Interviewer: A tryptophan on a short helix stands out among the loops of this site on a Tox-PL-2 domain-containing protein from the Cyanobacteriota/Melainabacteria group.

The target sequence is: MNFNTINGGLSCPFCKEKIVSGVGFQYGTIDNRQYAVGDEIDWTGTPCRPSKKPAEDLVKTVGYFNCDNVRCSSWQDCYPDIQTALVTIEKNKIKSLEIYSGPELERQYQIIEPGSLAEL

The starting 64-residue minibinder is: MKELLEIFKKREISYREYLILLSELLRFLKKRGYSLDDIAEIFDKIRKMNEQDEKFNYVERVIA

Predicted complex (target, then binder):
Amino acid sequence: MNFNTINGGLSCPFCKEKIVSGVGFQYGTIDNRQYAVGDEIDWTGTPCRPSKKPAEDLVKTVGYFNCDNVRCSSWQDCYPDIQTALVTIEKNKIKSLEIYSGPELERQYQIIEPGSLAEL
Amino acid sequence: MKELLEIFKKREISYREYLILLSELLRFLKKRGYSLDDIAEIFDKIRKMNEQDEKFNYVERVIA
Repeated sequence: MNFNTINGGLSCPFCKEKIVSGVGFQYGTIDNRQYAVGDEIDWTGTPCRPSKKPAEDLVKTVGYFNCDNVRCSSWQDCYPDIQTALVTIEKNKIKSLEIYSGPELERQYQIIEPGSLAEL
Repeated sequence: MKELLEIFKKREISYREYLILLSELLRFLKKRGYSLDDIAEIFDKIRKMNEQDEKFNYVERVIA
């Protein structure tokens, strides 16, 4: 699968249960790599997709997840039942995950900061 | 469901495509009368598998 995964560090905003299955994102060498909050991003090896490390120390991008709780109302209120997480990376380490509540994004896996919006 | 799985089996899928597959699987299983407890167990098994082919082979058996 052509993504990386961050495990832990996020709870569902609807049912408050921990997200155990993880957040899929496209940062670092994209090759089914597993991360936790606090881990350094690995840029070595052969990617499934082109990936270029930004020069900046602070990077914000998005990842995607479902709620692990099949009883959660999010399975009825979101279509497809996909939610968006904000991934904050500082000095090439995963600093935090949080629920993305900003404006509608123009691209999947968009880098928000240093943003494509800052470059427009 | 079966058509979506056959399309996805032909290539490496994105995480969003994987989440779409899980969404469609949940709807399929509900329509077949599976309890939410049974669906949760099926999803847990899928999530514990590491390889796309392993996950898809299991899903194919479940929806058969």

What are the comparisons based on?

Designer: Structures and outcomes alike are computed, with each effect coming from a comparison of modelled interfaces rather than a measurement. Every mutant is built on the current lead, the best binder so far.

Interviewer: Binder L36, in helix 3, rests against target V70 and R71. Give a verdict on L36W: tighter, looser, or same binding?

Designer: Looser, by prediction. The mutant has no reliable placement on the target, so its contacts are unknown. The indole may be too bulky here.

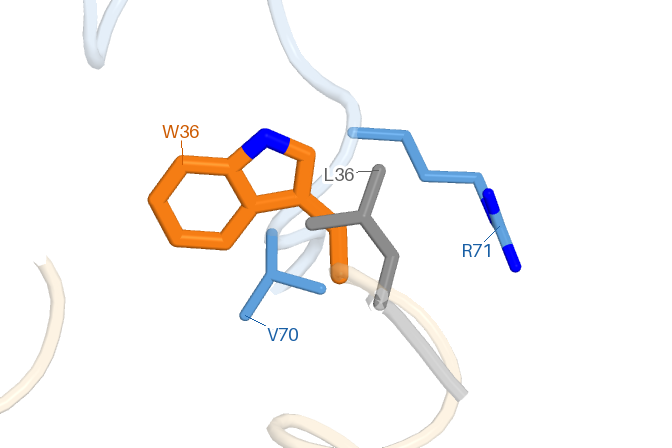
L36W overlaid on the earlier pose, with the old side chain gray, the new one orange, and target V70 and R71 blue. Throughout, dashed lines are the polar contacts of just the one model drawn; some don't hold up in repeat predictions, and the text doesn't count them.

Interviewer: In helix 2, Y15 contacts target F3, G24 and Y64 and hydrogen-bonds to the G22 backbone. L19 lies against target Y64, F65, N66 and I82, while S23 grazes target W75, P80 and D81. With Y15K/L19Q/S23L, is binding tightened or loosened?

Designer: Loosened, by the look of the prediction, with no dependable pose. Polar replacements for Y15 and L19 plausibly suit this largely hydrophobic patch poorly, though no substitution is isolated.

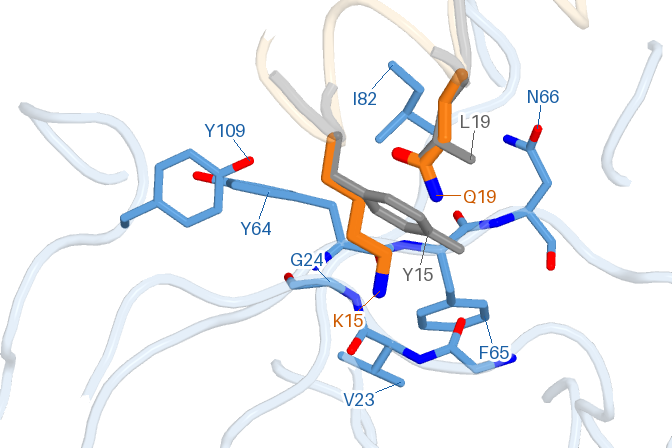
Y15K and L19Q overlaid on the earlier pose, near target G22, Y64, F65 and I82.

Interviewer: R47, in helix 3, touches target S21 and holds target D68 by a salt bridge and a hydrogen bond to its backbone. Q52 and K55, in helix 4, contact target M1. How does R47Y/Q52L/K55L change affinity?

Designer: Probably lowers it, as modelled. The placement is uncertain, but losing the positive charge opposite target D68 could contribute.

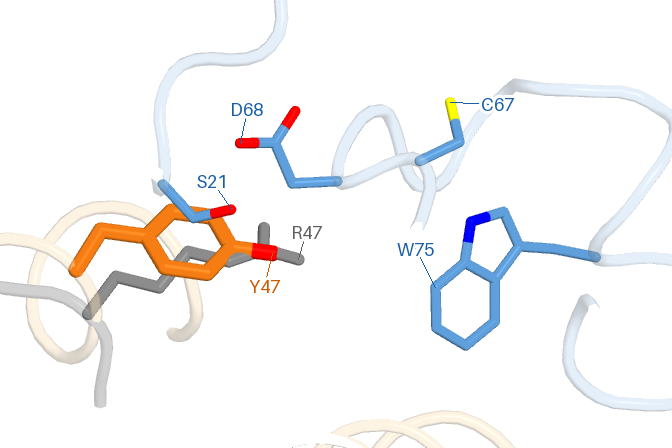
R47Y beside target S21, C67, D68 and W75.

Interviewer: S14, in the loop before helix 2, only brushes target N2, F3 and Y109. Your verdict on S14Y: tighter, looser, or the same?

Designer: Predicted looser. No convincing complex emerges, perhaps because a large ring crowds this junction.

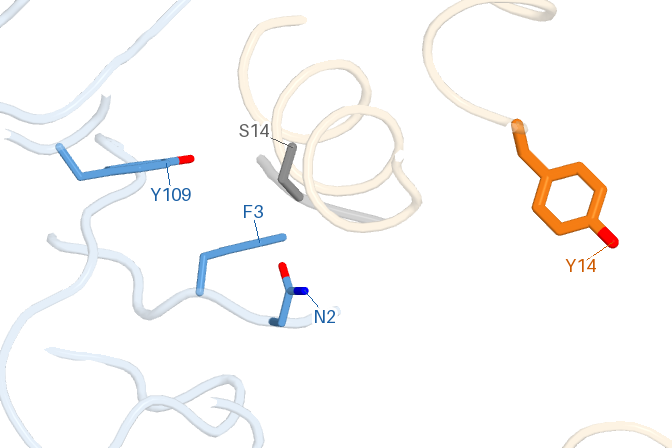
S14Y overlaid on the earlier pose, beside target N2, F3 and Y109.

Interviewer: With S14D at that same lightly touching position, is binding tightened or loosened?

Designer: Greatly tightened in the prediction, making this the current lead. D14 settles against target Y109, although binder R47 loses its bond to the target D68 backbone. Aspartate is compact and often caps the start of a helix, so it may also steady helix 2.

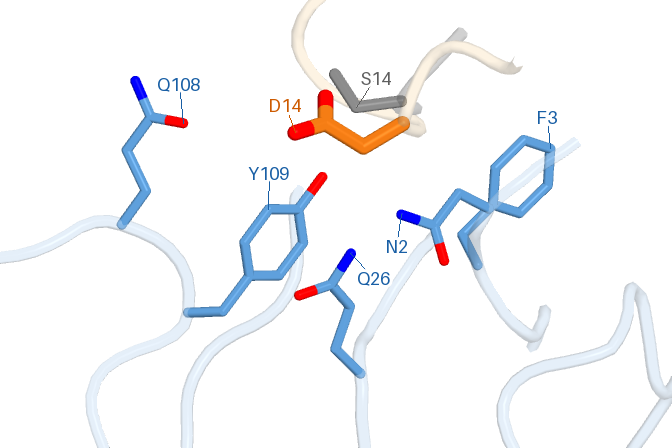
S14D among target N2, F3, Q26, Q108 and Y109.

Interviewer: In helix 2, I20 contacts target I82, and L26 meets target V70 and W75. R47 still pairs with target D68. How does I20V/L26D/R47Y change affinity?

Designer: Predicted affinity falls sharply, leaving no trustworthy pose. Charge against a hydrophobic surface, a lost salt bridge and reduced packing are all possible causes.

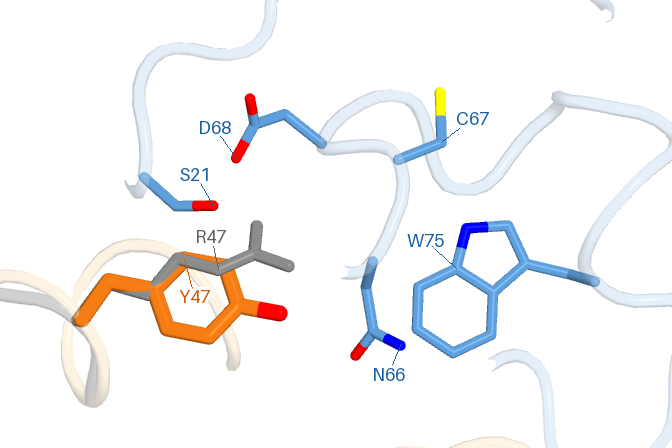
R47Y overlaid on the earlier pose, near target S21, D68 and W75.

Interviewer: E24 in helix 2 and D38 in helix 3 have no steady partners, while K55 touches target M1. Is E24A/D38S/K55M tighter, looser, or the same?

Designer: Looser, as computed. None of the new residues keeps a target contact. Losing the one with M1 might matter, but so might removing surface charges from the helices.

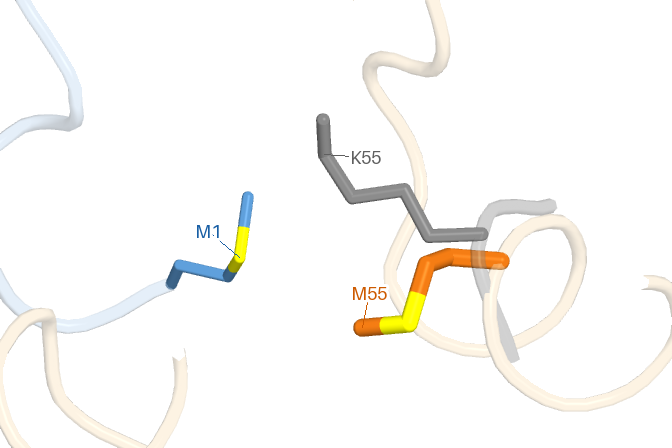
K55M with target M1.

Interviewer: R16, in helix 2, contacts target Y64 and Q108, and its backbone bonds to target Y109. L19 occupies the patch around target F65, and E24 is free. Does R16Y/L19Y/E24W tighten or loosen binding?

Designer: Seemingly neither, in the model, so the lead stays. Y16 adds target I82 but loses the Y109 bond. Y19 trades target Y64 and F65 for W75, P80 and D81, bonding to the P80 backbone, while W24 finds no partner. Gains and losses may cancel.

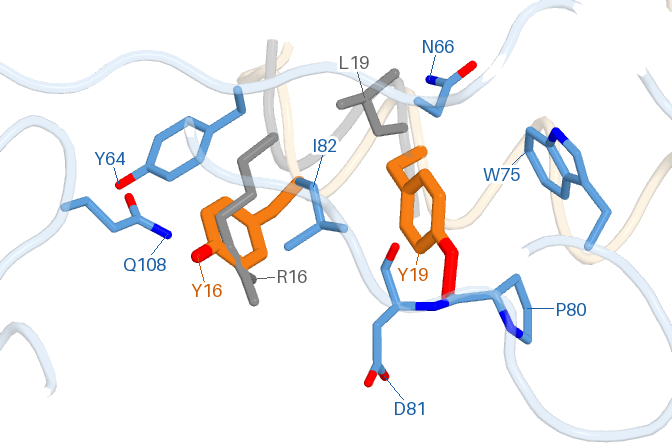
L19Y and R16Y among target Y64, W75, P80, I82 and Q108.

Interviewer: L26 leans on target V70 and W75. How does L26G change affinity?

Designer: Probably lowers it, the prediction says. G26 merely grazes target C78, and new packing elsewhere, including binder S23 on target Y79, apparently cannot compensate. Glycine offers W75 no side chain and may weaken the helix.

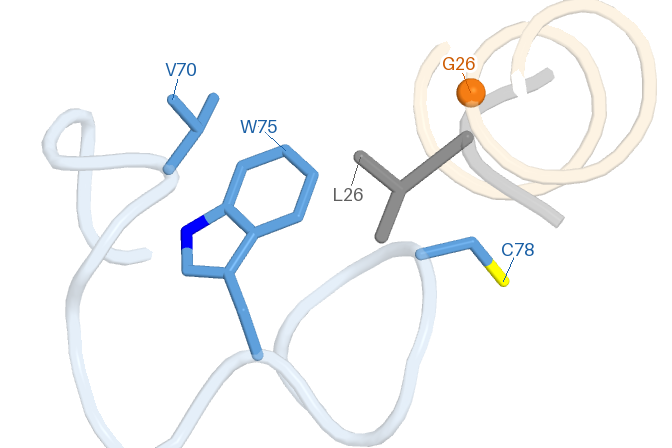
L26G with target V70, W75 and C78.

Interviewer: Loop residue I13 shares a backbone hydrogen bond with target N2. R16 lies against target Y64 and Q108, and R27, in helix 2, skims target C78. Your verdict on I13M/R16W/R27M?

Designer: Much looser, by prediction. The binder cannot be placed with confidence, so contacts cannot tell us why.

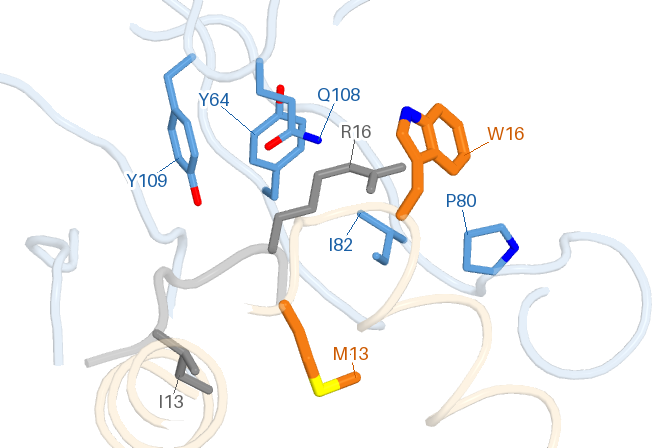
R16W and I13M overlaid on the earlier pose, with target Y64, I82, Q108 and Y109.

Interviewer: L19 covers target Y64, F65, N66 and I82, E24 is unpartnered, and R47 pairs with target D68. With L19G/E24D/R47K, is binding tightened or loosened?

Designer: Greatly loosened, as modelled, with no settled pose. I suspect the missing leucine side chain, since the other substitutions preserve charge, but their effects are not separated.

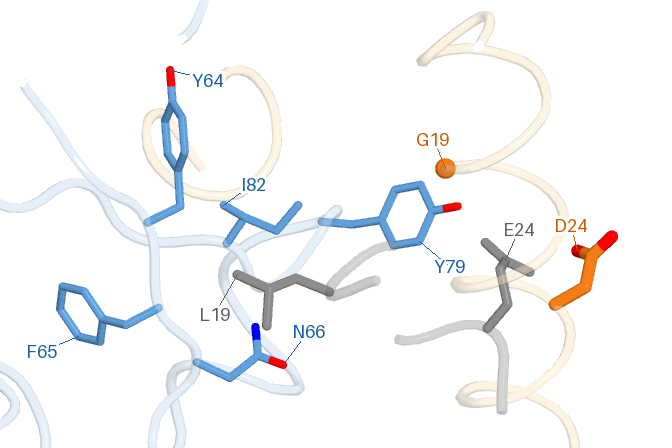
L19G and E24D overlaid on the earlier pose, near target Y64, F65, Y79 and I82.

Interviewer: D14 rests on target Y109, R16 on target Y64 and Q108, and E24 on nothing steady. How does D14E/R16W/E24D change affinity?

Designer: It is expected to drop steeply. E14 only brushes target N2 and Y109, W16 keeps arginine's packing partners but loses its backbone bond, and D24 stays free. Binder I13 also loses its bond to target N2. The larger residues may dislodge the loop.

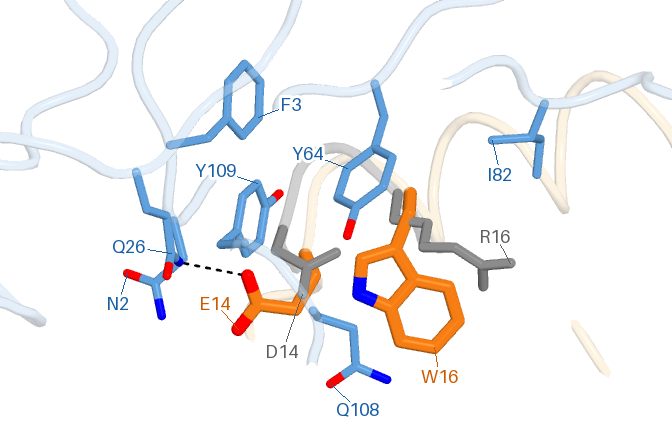
R16W and D14E among target N2, Y64, Q108 and Y109.

Interviewer: Loop residue E12 hydrogen-bonds to the target M1 backbone. R16 meets target Y64 and Q108, and L26 meets target V70 and W75. Give a verdict on E12D/R16Y/L26Y.

Designer: Predicted tighter, and it becomes the current lead. D12 keeps the bond and adds packing against target M1 and N2. Y16 gains target I82 while retaining the Y109 bond. Y26 stays against target W75 and bonds to the V70 backbone. Each could help, with the tyrosines offering broad rings to a partly hydrophobic surface.

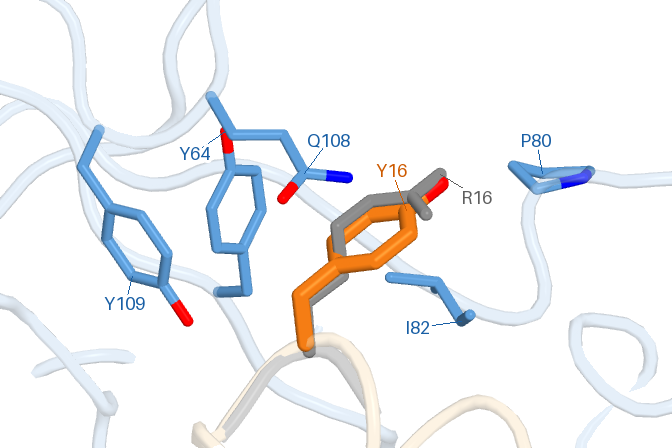
R16Y beside target Y64, P80, I82, Q108 and Y109.

Interviewer: I13 bonds to target N2, L19 fills the patch around target F65, and K55 touches target M1. Does I13F/L19A/K55M tighten or loosen binding?

Designer: Loosens it greatly, by the look of the model. F13 preserves the backbone bond, but A19 reaches only target I82, and M55 lets go. Binder D12 and D14 also lose hydrogen bonds to target M1 and Y109. Alanine is plausibly too small for this patch.

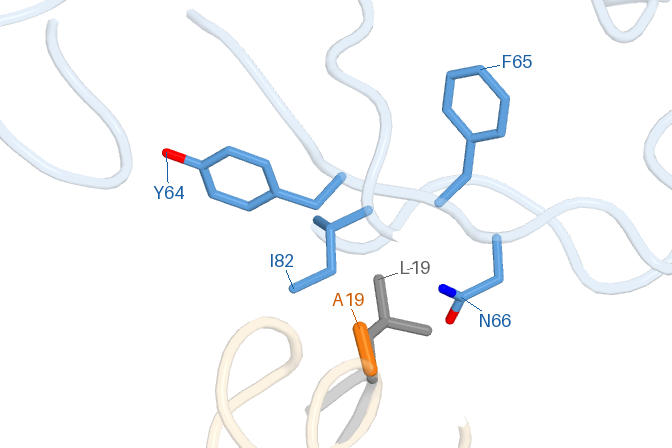
L19A with target Y64, F65, N66 and I82.

Interviewer: D44 in helix 3 and E51 in the following loop lack steady contacts, while K55 meets target M1. How does D44T/E51D/K55M change affinity?

Designer: Probably leaves it unchanged, as computed, and the lead stands. None of the new residues engages the target, suggesting that the K55 contact is dispensable here.

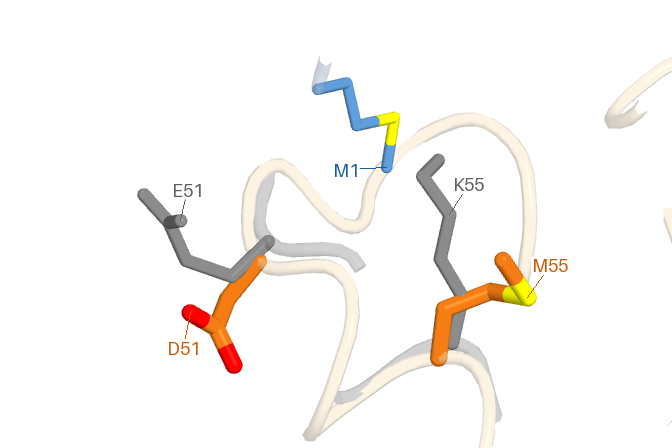
K55M and E51D with target M1.

Interviewer: Y18, in helix 2, lies against target M1. A40, in helix 3, grazes target V70, and E51 is free. Is Y18L/A40D/E51D tighter, looser, or the same?

Designer: Tighter in the prediction, and all three substitutions carry forward. L18 gives up target M1 and just brushes F3, D40 packs against target V70, and D51 stays free. The longer reach of D40 may help, but the contacts do not clearly explain the gain.

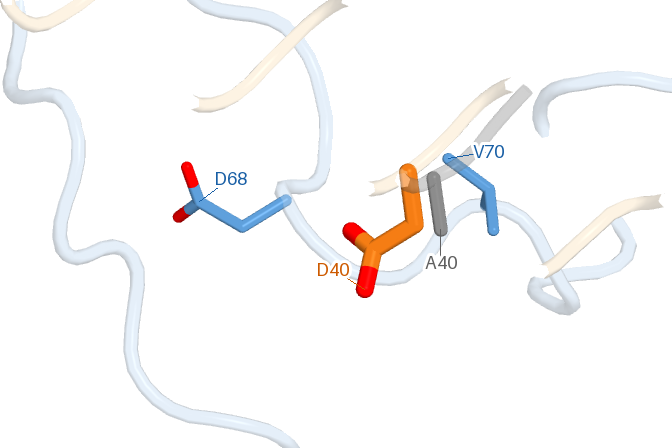
A40D beside target D68 and V70.

Interviewer: Y16 now contacts target Y64, I82 and Q108. With the reversion Y16R, is binding tightened or loosened?

Designer: Greatly loosened, as modelled. R16 keeps target Y64, Q108 and the Y109 bond but loses I82. Binder D12 and I13 also lose their bonds to target M1 and N2. This isolates tyrosine's advantage in this lead, where its ring may help position the neighbouring loop.

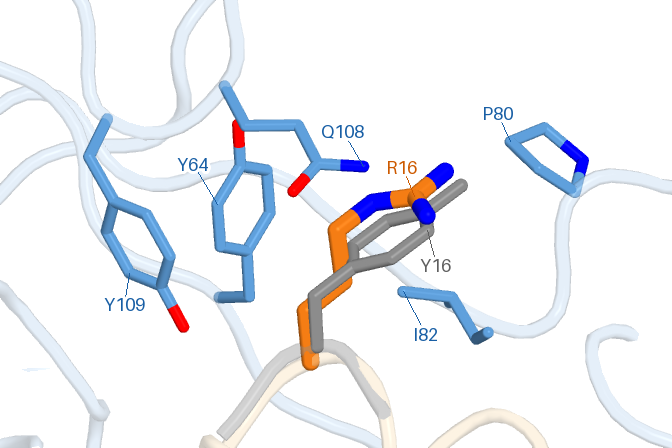
Y16R among target Y64, P80, I82, Q108 and Y109.

Interviewer: D12 holds target M1 and N2. In helix 3, L36 touches target R71 and F43 touches target W75. How does D12G/L36V/F43E change affinity?

Designer: Lowers it substantially, by prediction. G12 and E43 have no lasting contacts, V36 only skims target V70, and binder I13 loses its backbone bond. Both ends of the interface seem to suffer, so no single substitution takes the blame.

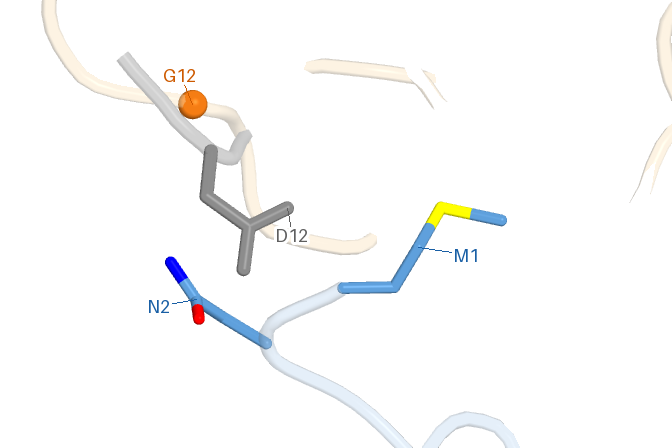
D12G with target M1 and N2.

Interviewer: S23 now hydrogen-bonds to target D81, L36 contacts target R71, and Q52 contacts target M1. Your verdict on S23W/L36E/Q52L?

Designer: Predicted much looser, without a credible bound arrangement. Tryptophan may not fit where serine makes a close polar contact, though the other substitutions could contribute.

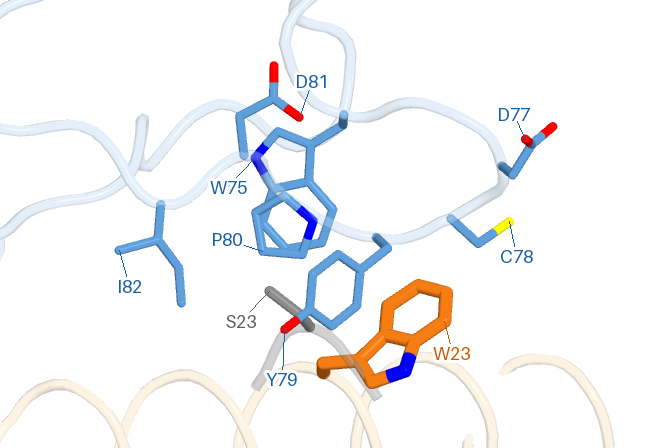
S23W near target W75, Y79, P80 and D81.

Interviewer: Which design comes out best overall?

Designer: The one carrying E12D/S14D/R16Y/Y18L/L26Y/A40D/E51D. Its interface is confidently modelled, and its predicted binding is far better than at the start.

Its sequence is: MKELLEIFKKRDIDYYELLILLSELYRFLKKRGYSLDDIDEIFDKIRKMNDQDEKFNYVERVIA

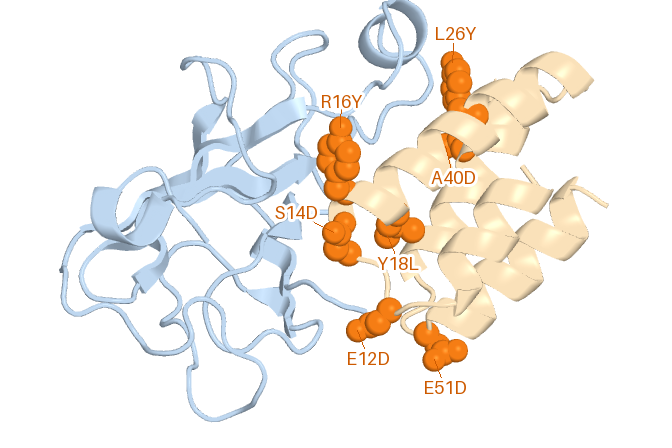
The whole final complex, with the target pale blue, the binder pale orange, and side chains that differ from the start as orange spheres.

Interviewer: What does this target want from a binder?

Designer: The predictions favor an aromatic and hydrophobic face on helix 2. Y15 lies against target F3 and Y64, Y16 reaches target I82, and L19 covers the patch around target F65. Position 26 needs a substantial side chain against target W75, with tyrosine adding a bond to the V70 backbone.

In the preceding loop, they favor short acidic residues: D14 at target Y109 and, less certainly, D12 at target M1, with the I13 backbone bonded to target N2. Single substitutions support D14, Y16 and bulk at position 26 most directly.

Around that core, the best model has binder L36 against target R71, F43 against target W75, and S23 bonded to target D81. Binder R27, D37 and R47 form salt bridges with target D81, R71 and D68, respectively.

The predictions argue against large rings at binder positions 14 and 36, glycine at 26, and a return to arginine at 16. On the weaker evidence of combined substitutions, they also discourage shrinking L19, putting charge at 15, 26 or 43, placing tryptophan at 16 or 23, and replacing R47.